Binder design against a DUF4398 domain-containing protein from Marinobacterium

The target is a DUF4398 domain-containing protein from Marinobacterium.

Target sequence: MPRNLLAAPLLLSLLGCQIPDALQPIASNRGPACYVSNDALAGLLLQQQRYLNQSDQARRQQLAQVIKSNDKALEALLLTSPMASAEQFDQGRSLLTSLPLYPSADCTADRYLDIQKSQLEPRQQQLTLIQQQSARIQQQNAQISELKRKIEALTDLEQEITRQRKDL

Starting binder: MKERILEEAEKIFKDDPEALERLLALIQQLQQSENKQEALEAIIEFLVKAAKKASPKTRKDILEFLILLRFYMMNF

Computed backbone of the complex, before any changes:
């Protein structure tokens, strides 16, 4: 015990002098973790671009593989692609909105996903307005067609009444 | 903005003139190609390979450039 007690104070003294509190790695480890690592971004972008260049069958196979691998970031990007069906787009928009992104300067992949997310809402609003206008036009056309049928029927009746009066 | 893309490419690859010349040729092919998606894929493959070999700072700059390039293509 006595020999070990003398060595212990010397070791503590050296550590205290050589390792100041400012060298603790707390600052380097305290930032929130990126949802998608920056190391994964290059692969994400390449797989997204290849998806756009593939046939419909190959796209279905790639999407199935991405779902199976549980790559939620890539799944959301593929489901919100320009060739997505309305059902796929809804699923992809919901998934992309649900991702716990941290789009800081240090999280380049999360910033990319956040930019993609921000572009979906204006596109959906435009589609909704177009659908509403199309439905109104269809309703107006149906009303015009019905009025034309009524006018034709009244015109036929007037002609028949006129014919009957002349025969009298 | 084509000029902004060229300026960023020159800044990122100023110390590697062979890579810059290759990248500028690929960008020219993209501008001239009727199949923009295939030409864009070639640029992305080139930049992904360059990013794997790059220092951490240059890798980040390449990834930021990839995002800029993709945003440009989605809007034009």
């Amino acid at each position: 015990m006595p020999r070990n007690l003398l060595a212990a104070p010397l070791l503590l003294s050296l550590l205290g002098c050589q390792i100041p509190d400012a060298l603790q790695p707390i600052a380097s480890n305290r930032g929130p973790a990126c949802y998608v690592s920056n190391d994964a971004l290059a692969g994400l972008l390449l797989q997204q671009q290849r998806y756009l260049n593939q046939s419909d069958q190959a796209r279905r196979q790639q999407l199935a593989q991405v779902i199976k691998s549980n790559d939620k970031a890539l799944e959301a990007l593929l489901l919100t692609s320009p060739m997505a069906s309305a059902e796929q787009f809804d699923q992809g928009r919901s998934l992309l909105t649900s991702l716990p992104l941290y789009p800081s300067a240090d999280c380049t992949a999360d910033r990319y996903l956040d930019i993609q997310k921000s572009q979906l809402e204006p596109r959906q609003q435009q589609l909704t307005l177009i659908q509403q206008q199309s439905a109104r036009i269809q309703q107006q056309n149906a009303q015009i067609s019905e009025l034309k049928r009524k006018i034709e029927a009244l015109t036929d009746l007037e002609q028949e009444i006129t014919r009957q009066r002349k025969d009298l | 903005m084509k000029e902004r893309i060229l300026e960023e490419a020159e800044k990122i690859f100023k110390d590697d003139p062979e890579a810059l010349e290759r990248l500028l040729a690929l960008i020219q092919q993209l501008q001239q190609s009727e199949n923009k998606q295939e030409a864009l894929e070639a640029i992305i493959e080139f930049l992904v390979k360059a990013a794997k070999k790059a220092s951490p700072k240059t890798r980040k700059d390449i990834l930021e450039f990839l995002i800029l390039l993709r945003f440009y293509m989605m809007n034009f």

Every structure and every binding outcome below comes from computation; none has been measured in the lab.

1. Q: The parent, meaning the best design so far, is here the starting binder. Four mutations fall on its helix 4: Lys60 to Ile, Glu64 to Asn, Ile67 to Leu and Met74 to His. Lys60 hydrogen-bonds to the backbone of target Ala105 but sits near target Arg111, a like charge. Glu64 pairs with Arg111 and hydrogen-bonds to target Thr108. Ile67 packs against target Leu41 and Tyr112, and Met74 against target Gln116. Assess whether this variant is likely to gain or lose affinity for the target.
A: Likely to lose affinity, and by a large margin in the prediction. The model finds no placement it trusts, so the new contacts can't be read. One plausible contributor is Asn64, which has no charge to offer Arg111, but four mutations came together and none can be singled out. The parent stays as it was.

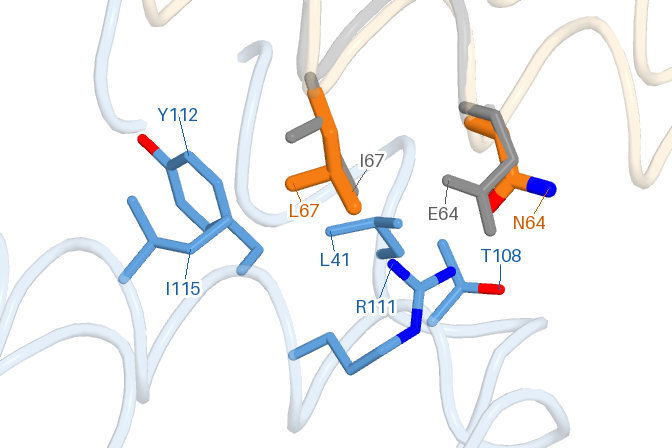
Close-up of Ile67 to Leu and Glu64 to Asn, with the variant laid onto the earlier design's pose; old side chains are gray, new ones orange, and target residues Leu41, Thr108, Arg111, Tyr112 and Ile115 blue. In every panel, a dashed line is a polar contact in that particular model; the text goes by what most predictions agree on, which may be fewer bonds.

2. Q: Two mutations are made on helix 4: Leu66 to Met and Met74 to Gln. Leu66 packs against target Leu45, and Met74 lies against the polar side chain of target Gln116. Describe the change in predicted affinity resulting from the pair.
A: Predicted affinity rises plainly. Met66 still packs on Leu45, while Gln74 now hydrogen-bonds to Gln116. A polar side chain probably suits a glutamine better than a greasy one does, though the two mutations aren't separated. Binder Glu45 loses its packing on target Leu46 without spoiling the result. Met66 and Gln74 are carried forward in the new parent.

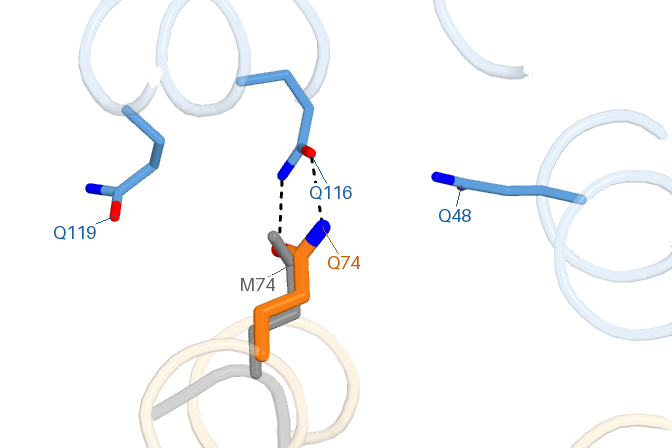
Close-up of Met74 to Gln, with target residues Gln48, Gln116 and Gln119.

3. Q: This variant combines Glu45 to Asp on helix 3 with Arg59 to Met, Glu64 to Asp and Phe71 to Arg on helix 4. In the parent, Glu45 pairs with target Arg50, Arg59 with target Asp39, and Glu64 with target Arg111, while also touching and hydrogen-bonding to Thr108. Phe71 only grazes target Ile115 and Gln119. What do these mutations do to the binder's predicted affinity for the target?
A: They lower it sharply, and the predicted complex is no longer dependable. Aspartate keeps the negative charge but is shorter than glutamate, so both arginine pairings may be harder to reach. The result belongs to all four mutations together, and the parent is kept.

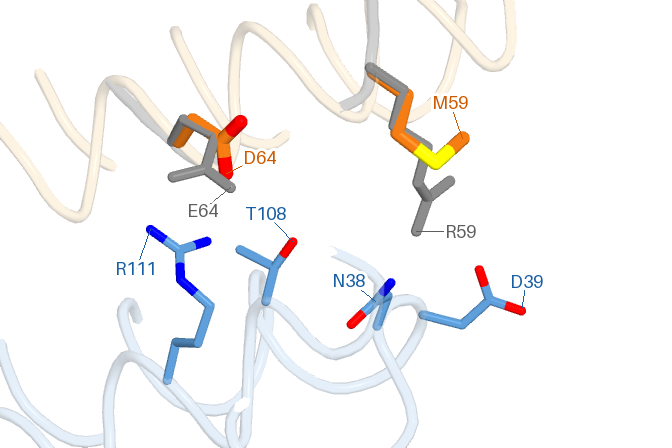
Close-up of Glu64 to Asp and Arg59 to Met, with the variant laid onto the earlier design's pose, and target residues Asn38, Asp39, Thr108 and Arg111.

4. Q: Glu38 to Tyr, on helix 3, is paired with Leu63 to Met, on helix 4. Glu38 makes only slight contact with target Asn53, whereas Leu63 packs against target Leu41 and Ala42. Is the effect of these mutations on predicted affinity positive, negative, or null?
A: Null, as far as the prediction can tell. Tyr38 packs on Asn53 and hydrogen-bonds to its backbone, and Met63 still covers Leu41 and Ala42. Against that, binder Arg59 loses its pairing with target Asp39, and Glu64 loses its contacts with Thr108. Gains and losses may simply offset each other. Neither mutation is carried forward.

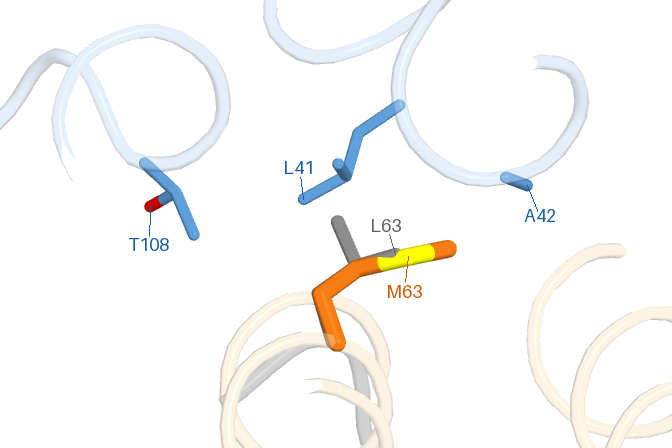
Close-up of Leu63 to Met, with the old binder laid onto the new pose, and target residues Leu41, Ala42 and Thr108.

5. Q: Here Gln37 to Trp and Ile44 to Leu on helix 3 join Glu64 to Leu and Gln74 to Ser on helix 4. Gln37 hydrogen-bonds to target Gln49 through both backbone and side chain, and packs on Asn53. Ile44 packs on target Leu46 and Gln49. Glu64 holds Arg111 and Thr108, and Gln74 hydrogen-bonds to Gln116. Does the combination compromise predicted recognition of the target?
A: Yes, recognition is badly compromised in the prediction, even though the binder still docks. Trp37 reaches target Leu52 and Met83 and keeps its backbone bonds, and Leu44 packs just as isoleucine did. But Leu64 merely brushes Thr108, and Ser74 finds no steady partner. The lost charge pairing with Arg111 is a likely part of the cost, though not a proven one. The parent remains in place.

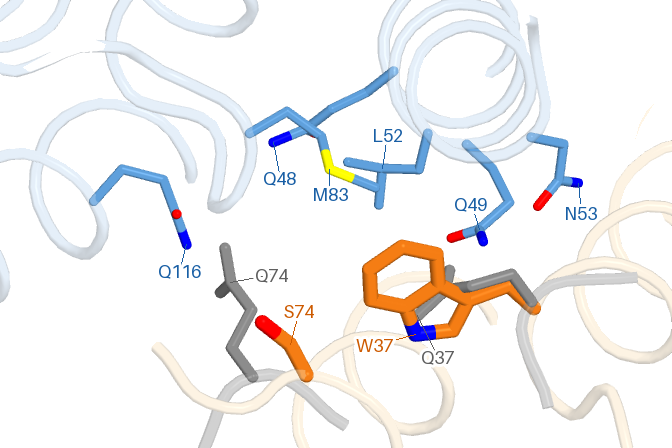
Close-up of Gln37 to Trp and Gln74 to Ser, with target residues Gln48, Gln49, Leu52, Asn53, Met83 and Gln116.

6. Q: Ile44 to Lys places a charge on helix 3 where the parent packs against target Leu46 and Gln49. Gln74 to Glu, on helix 4, replaces the side chain that hydrogen-bonds to target Gln116. Assess whether this variant is likely to gain or lose affinity for the target.
A: Likely to lose affinity, with a large predicted drop and no reliable complex. A charged lysine is probably a poor neighbor for Leu46, but the glutamate at 74 changed at the same time, so the blame can't be divided. The parent is unchanged.

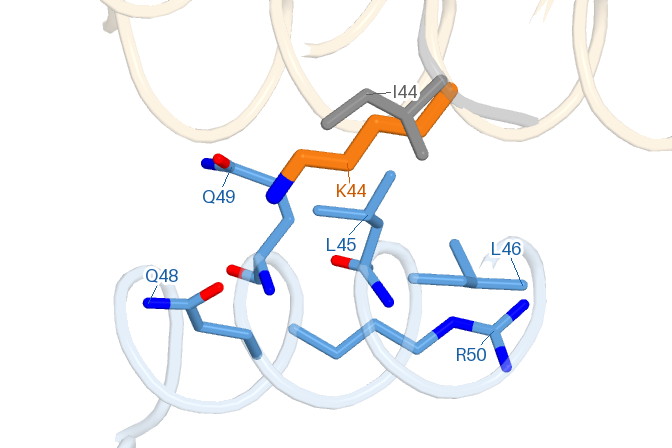
Close-up of Ile44 to Lys, with the variant laid onto the earlier design's pose, and target residues Leu45, Leu46, Gln48, Gln49 and Arg50.

7. Q: Three mutations sit on helix 3: Gln37 to Asn, Glu38 to Lys and Ile44 to Leu. The fourth, Thr58 to Ile, is on helix 4, where Thr58 has no steady contact with the target. Gln37 bonds to Gln49 and packs on Asn53, Glu38 grazes Asn53, and Ile44 packs on Leu46 and Gln49. Describe the change in predicted affinity resulting from this set.
A: Predicted affinity holds about steady. Asn37 keeps its bonds to Gln49 and adds a backbone bond to Asn53. Lys38 still only grazes Asn53, Leu44 packs as before, and Ile58 touches nothing. Binder Met66 gains packing on Ala42, while Arg59 loses Asp39 and Glu64 loses its bond to Thr108. The contacts suggest an even trade, and the parent stands.

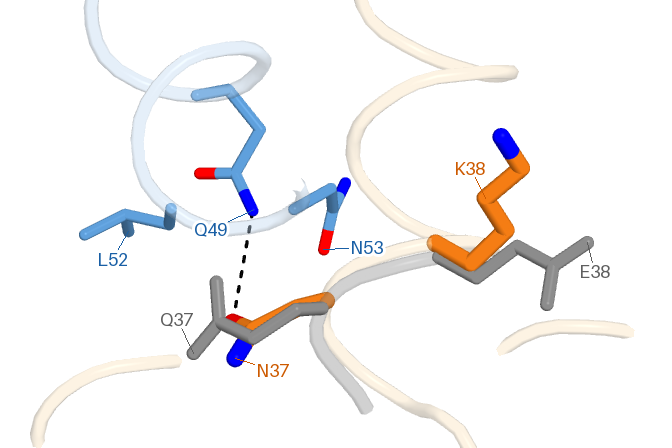
Close-up of Gln37 to Asn and Glu38 to Lys, with target residues Gln49, Leu52 and Asn53.

8. Q: Glu38 to Leu changes a helix 3 residue that lightly touches target Asn53. Ile67 to Trp enlarges a helix 4 residue that packs on target Leu41 and Tyr112. What do the two mutations do to the binder's predicted affinity for the target?
A: They lower it by a wide margin. Trp67 packs on Thr108, Arg111, Tyr112 and Ile115 but gives up Leu41, and Leu38 is no busier than glutamate was. Nearby, Glu64 loses its contacts with Thr108, and Arg70 loses its packing on Tyr112. Tryptophan's bulk may be crowding these neighbors. Nothing is carried forward.

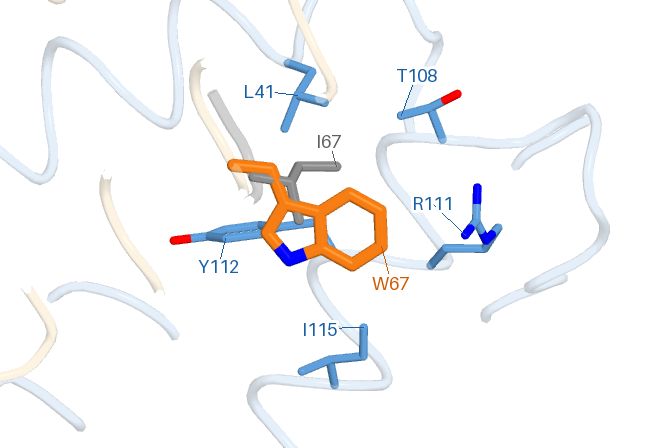
Close-up of Ile67 to Trp, with target residues Leu41, Thr108, Arg111, Tyr112 and Ile115.

9. Q: All four mutations are on helix 4: Glu64 to Gln, Met66 to Tyr, Phe71 to Asn and Asn75 to Asp. Glu64 pairs with Arg111 and contacts Thr108, and Met66 packs on Leu45. Phe71 lightly touches Ile115 and Gln119, and Asn75 does the same with Gln119. Is their effect on predicted affinity positive, negative, or null?
A: Negative, and strongly so in the prediction, with no trustworthy complex to inspect. Gln64 is close to glutamate in size but lacks the charge that pairs with Arg111, which may contribute. With four changes at once, that stays a suspicion. The parent is retained.

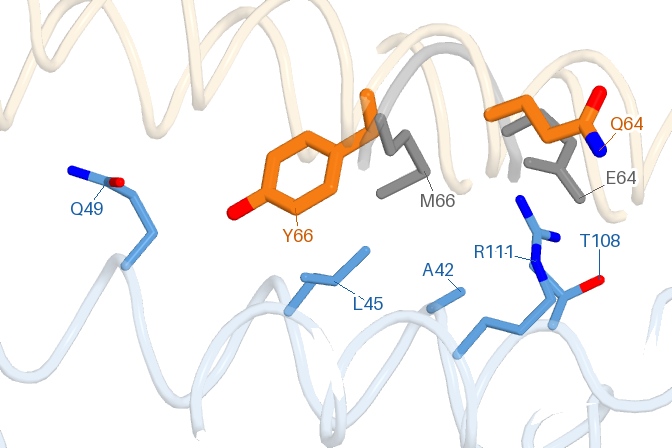
Close-up of Met66 to Tyr and Glu64 to Gln, with the variant laid onto the earlier design's pose, and target residues Ala42, Leu45, Gln49, Thr108 and Arg111.

10. Q: Asn35 to Phe lies in a loop, Val48 to Pro on helix 3, and Met66 to Gly and Arg70 to Ala on helix 4. Asn35 grazes target Asn53, Val48 packs on Ala42, and Met66 packs on Leu45. Arg70 packs on Gln48 and Tyr112 and hydrogen-bonds to Gln49. Does this set compromise predicted recognition of the target?
A: Yes, recognition is severely compromised in the prediction, and the binder sits differently on the target. Phe35 and Pro48 have no steady contact, Gly66 only skims Ala42 and Leu46, and Ala70 packs on Leu45 and Leu46. Much side chain has been removed from the interface, which probably hurts. The parent doesn't change.

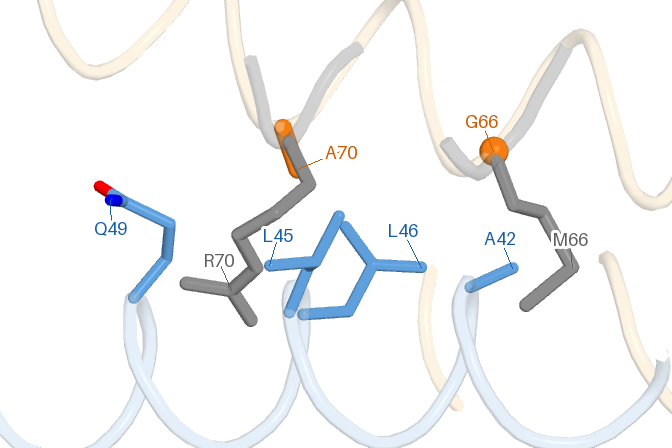
Close-up of Arg70 to Ala and Met66 to Gly, with the old binder laid onto the new pose, and target residues Ala42, Leu45, Leu46 and Gln49.

11. Q: Gln37 to Asn, Leu40 to Glu and Ile44 to Lys are on helix 3, and Arg59 to Ser is on helix 4. Gln37 bonds to Gln49 and packs on Asn53, Leu40 packs on Gln49, Ile44 packs on Leu46 and Gln49, and Arg59 pairs with Asp39. Assess whether this variant is likely to gain or lose affinity for the target.
A: Likely to lose affinity, again by a large predicted amount, with the complex left unresolved. Two packing residues become charged, which plausibly weakens this face of helix 3. The individual shares are unknown, and the parent carries on unaltered.

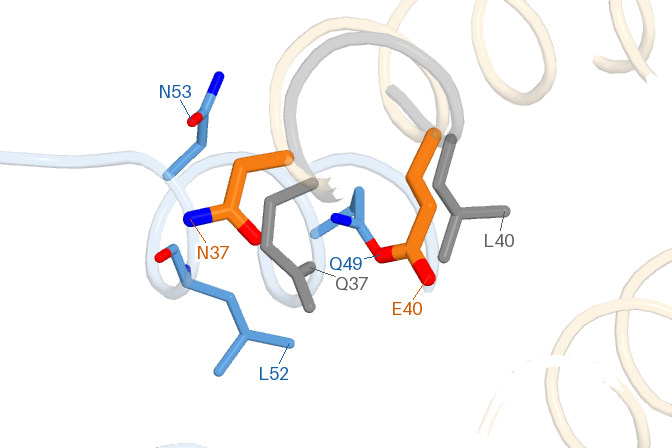
Close-up of Gln37 to Asn and Leu40 to Glu, with the variant laid onto the earlier design's pose, and target residues Gln49, Leu52 and Asn53.

12. Q: Glu38 to Ser and Glu41 to Asp are on helix 3, with Ile67 to Phe and Gln74 to Ile on helix 4. Glu38 grazes Asn53. Glu41 pairs with Arg50, hydrogen-bonds to Asn53 and packs on Gln49. Ile67 packs on Leu41 and Tyr112, and Gln74 bonds to Gln116. Describe the change in predicted affinity resulting from these mutations.
A: Predicted affinity falls steeply, and no convincing complex emerges. Ile74 can't hydrogen-bond to Gln116 through its side chain, a possible part of the loss. The other three mutations may matter as much, and all four are dropped.

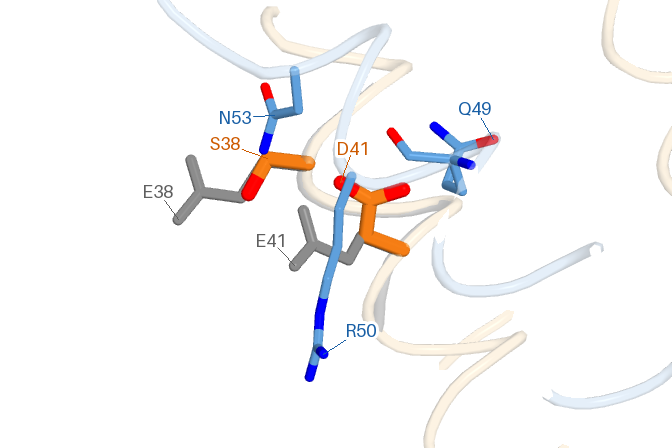
Close-up of Glu41 to Asp and Glu38 to Ser, with the variant laid onto the earlier design's pose, and target residues Gln49, Arg50 and Asn53.

13. Q: Glu41 to Tyr, on helix 3, replaces the partner of target Arg50 and Asn53. Leu63 to His, on helix 4, replaces a residue packed on target Leu41 and Ala42. What do they do to the binder's predicted affinity for the target?
A: They lower it greatly, and the model can't place the binder with confidence. Tyrosine lacks the negative charge that answers Arg50, and histidine is more polar than leucine; either could be responsible. The parent holds its place.

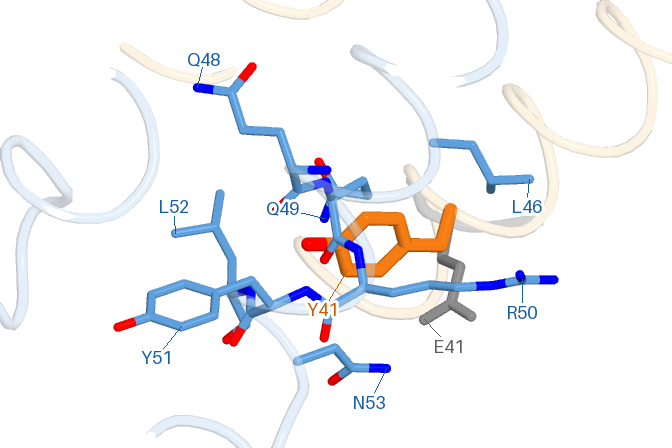
Close-up of Glu41 to Tyr, with the variant laid onto the earlier design's pose, and target residues Leu46, Gln48, Gln49, Arg50, Tyr51, Leu52 and Asn53.

14. Q: Glu45 to Ile and Val48 to Leu are on helix 3, and Leu63 to Tyr and Arg70 to Ile on helix 4. Glu45 pairs with Arg50, Val48 packs on Ala42, and Leu63 packs on Leu41 and Ala42. Arg70 packs on Gln48 and Tyr112 and bonds to Gln49. Is the effect on predicted affinity positive, negative, or null?
A: Negative, a plain predicted loss. Tyr63 does well locally, packing on Asn38, Leu41 and Thr108 and hydrogen-bonding to Asp39. But Ile45 has no steady contact, Leu48 barely meets Ala42, and Ile70 packs on Leu45 and Gln49 without the old bond. The binder shifts, and Gln37 loses its bonds to Gln49. Lost polar and charged contacts probably outweigh the gains. The parent stays.

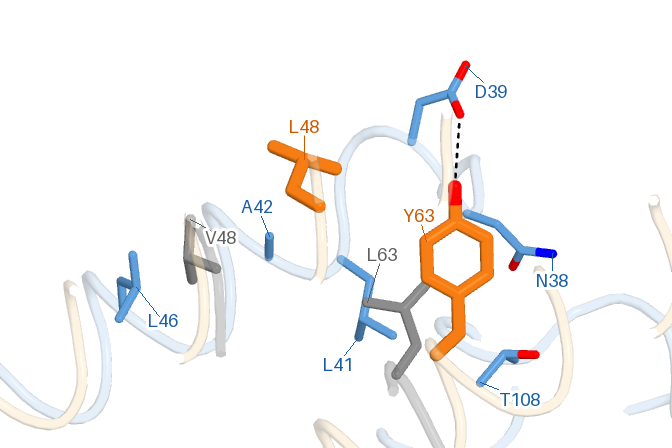
Close-up of Leu63 to Tyr and Val48 to Leu, with target residues Asn38, Asp39, Leu41, Ala42, Leu46 and Thr108.

15. Q: Ile67 to Met and Arg70 to Phe are neighbors on helix 4. Ile67 packs on Leu41 and Tyr112; Arg70 packs on Gln48 and Tyr112 and hydrogen-bonds to Gln49. Does the pair compromise predicted recognition of the target?
A: Yes, recognition is heavily compromised in the prediction. Met67 packs on Thr108 and Tyr112 but leaves Leu41, while Phe70 packs on Leu45 and Gln49. Phenylalanine can't replace arginine's side-chain hydrogen bond, which may explain some of the drop. On helix 3, Glu41 also loses its bond to Asn53 and its packing on Gln49 and Arg50. Neither mutation is kept.

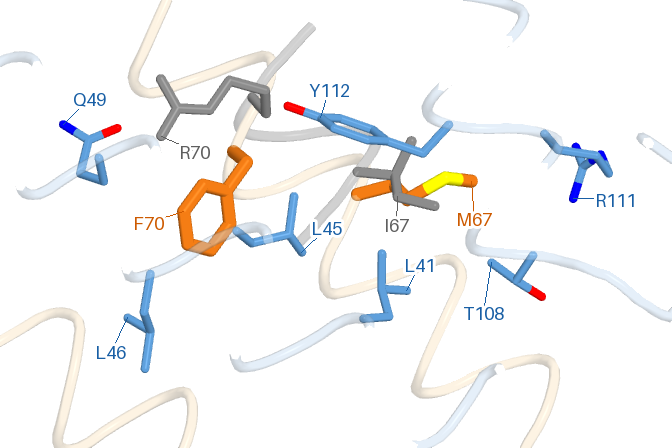
Close-up of Arg70 to Phe and Ile67 to Met, with target residues Leu41, Leu45, Leu46, Gln49, Thr108, Arg111 and Tyr112.

16. Q: Gln37 to Asn, Glu38 to Lys and Ile44 to Leu return on helix 3, now with Phe71 to Leu on helix 4 and Thr58 left alone. Gln37 bonds to Gln49 and packs on Asn53, Glu38 grazes Asn53, Ile44 packs on Leu46 and Gln49, and Phe71 lightly touches Ile115 and Gln119. Assess whether this variant is likely to gain or lose affinity for the target.
A: Likely to gain affinity, a plain predicted improvement. Leu71 packs firmly on Ile115, and the backbones of Asn37 and Lys38 both bond to Asn53. Met66 gains Ala42, and Leu63 gains Asn38. Arg59 loses Asp39 and Glu64 loses its bond to Thr108, as in variant 7. That variant shared the three helix 3 mutations and held level, so Leu71 is the likelier source of the gain, although Thr58 differs too. All four mutations are carried forward.

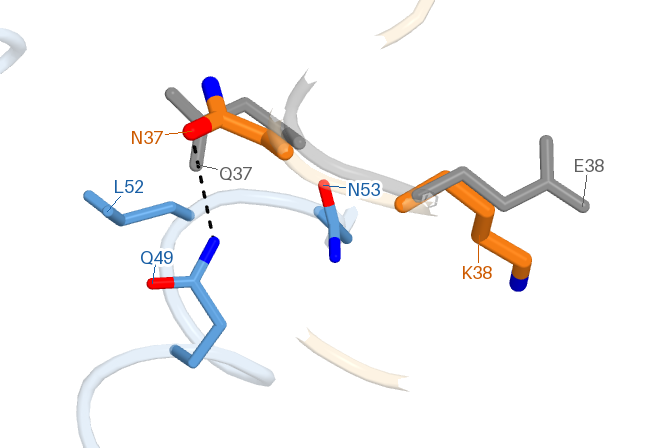
Close-up of Gln37 to Asn and Glu38 to Lys, with target residues Gln49, Leu52 and Asn53.

This last variant is the best design overall, predicted to bind far better than the starting binder. It carries six mutations: Gln37 to Asn, Glu38 to Lys, Ile44 to Leu, Leu66 to Met, Phe71 to Leu and Met74 to Gln.

Final binder: MKERILEEAEKIFKDDPEALERLLALIQQLQQSENKNKALEAILEFLVKAAKKASPKTRKDILEFMILLRLYMQNF

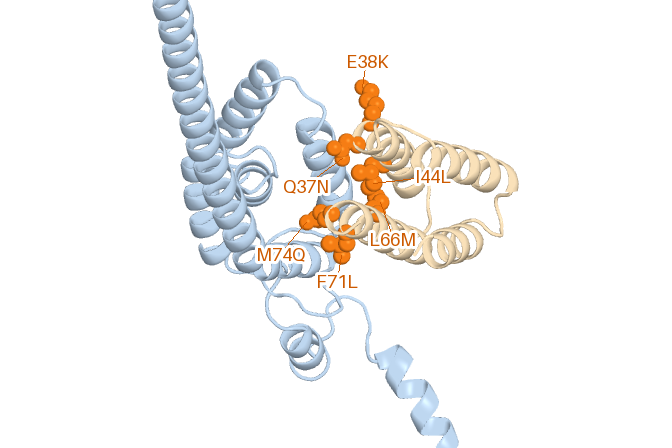
The whole final complex, with the target in pale blue, the binder in pale orange, and the side chains that differ from the start as orange spheres.

What does this target want from a binder? The predictions favor a greasy core framed by polar and charged contacts. Target Leu41, Ala42, Leu45 and Leu46 call for aliphatic side chains at binder positions 44, 48, 63, 66 and 67. Leucine serves as well as isoleucine at 44, and methionine is tolerated at 63. Position 67 looks demanding: leucine, methionine, phenylalanine and tryptophan all appear in losing variants, though never alone. At 71, leucine packing on target Ile115 is favored.

Around that core, the predictions favor glutamate at 41 and 45 facing target Arg50, and at 64 facing Arg111. Every replacement tried there, even aspartate, falls in a losing variant. Arginine at 70 and glutamine at 74 suit the target's glutamines, and 37 and 38 hold Gln49 and Asn53 largely through their backbones, so their side chains have more freedom. The pairing of Arg59 with Asp39 seems dispensable, since the best design lacks it.

The predictions advise against lysine at 44, a charge at 40, proline at 48, glycine at 66, and uncharged side chains where glutamate meets arginine. Most of these cautions come from mutations made together, so they are leads to test singly, not settled rules.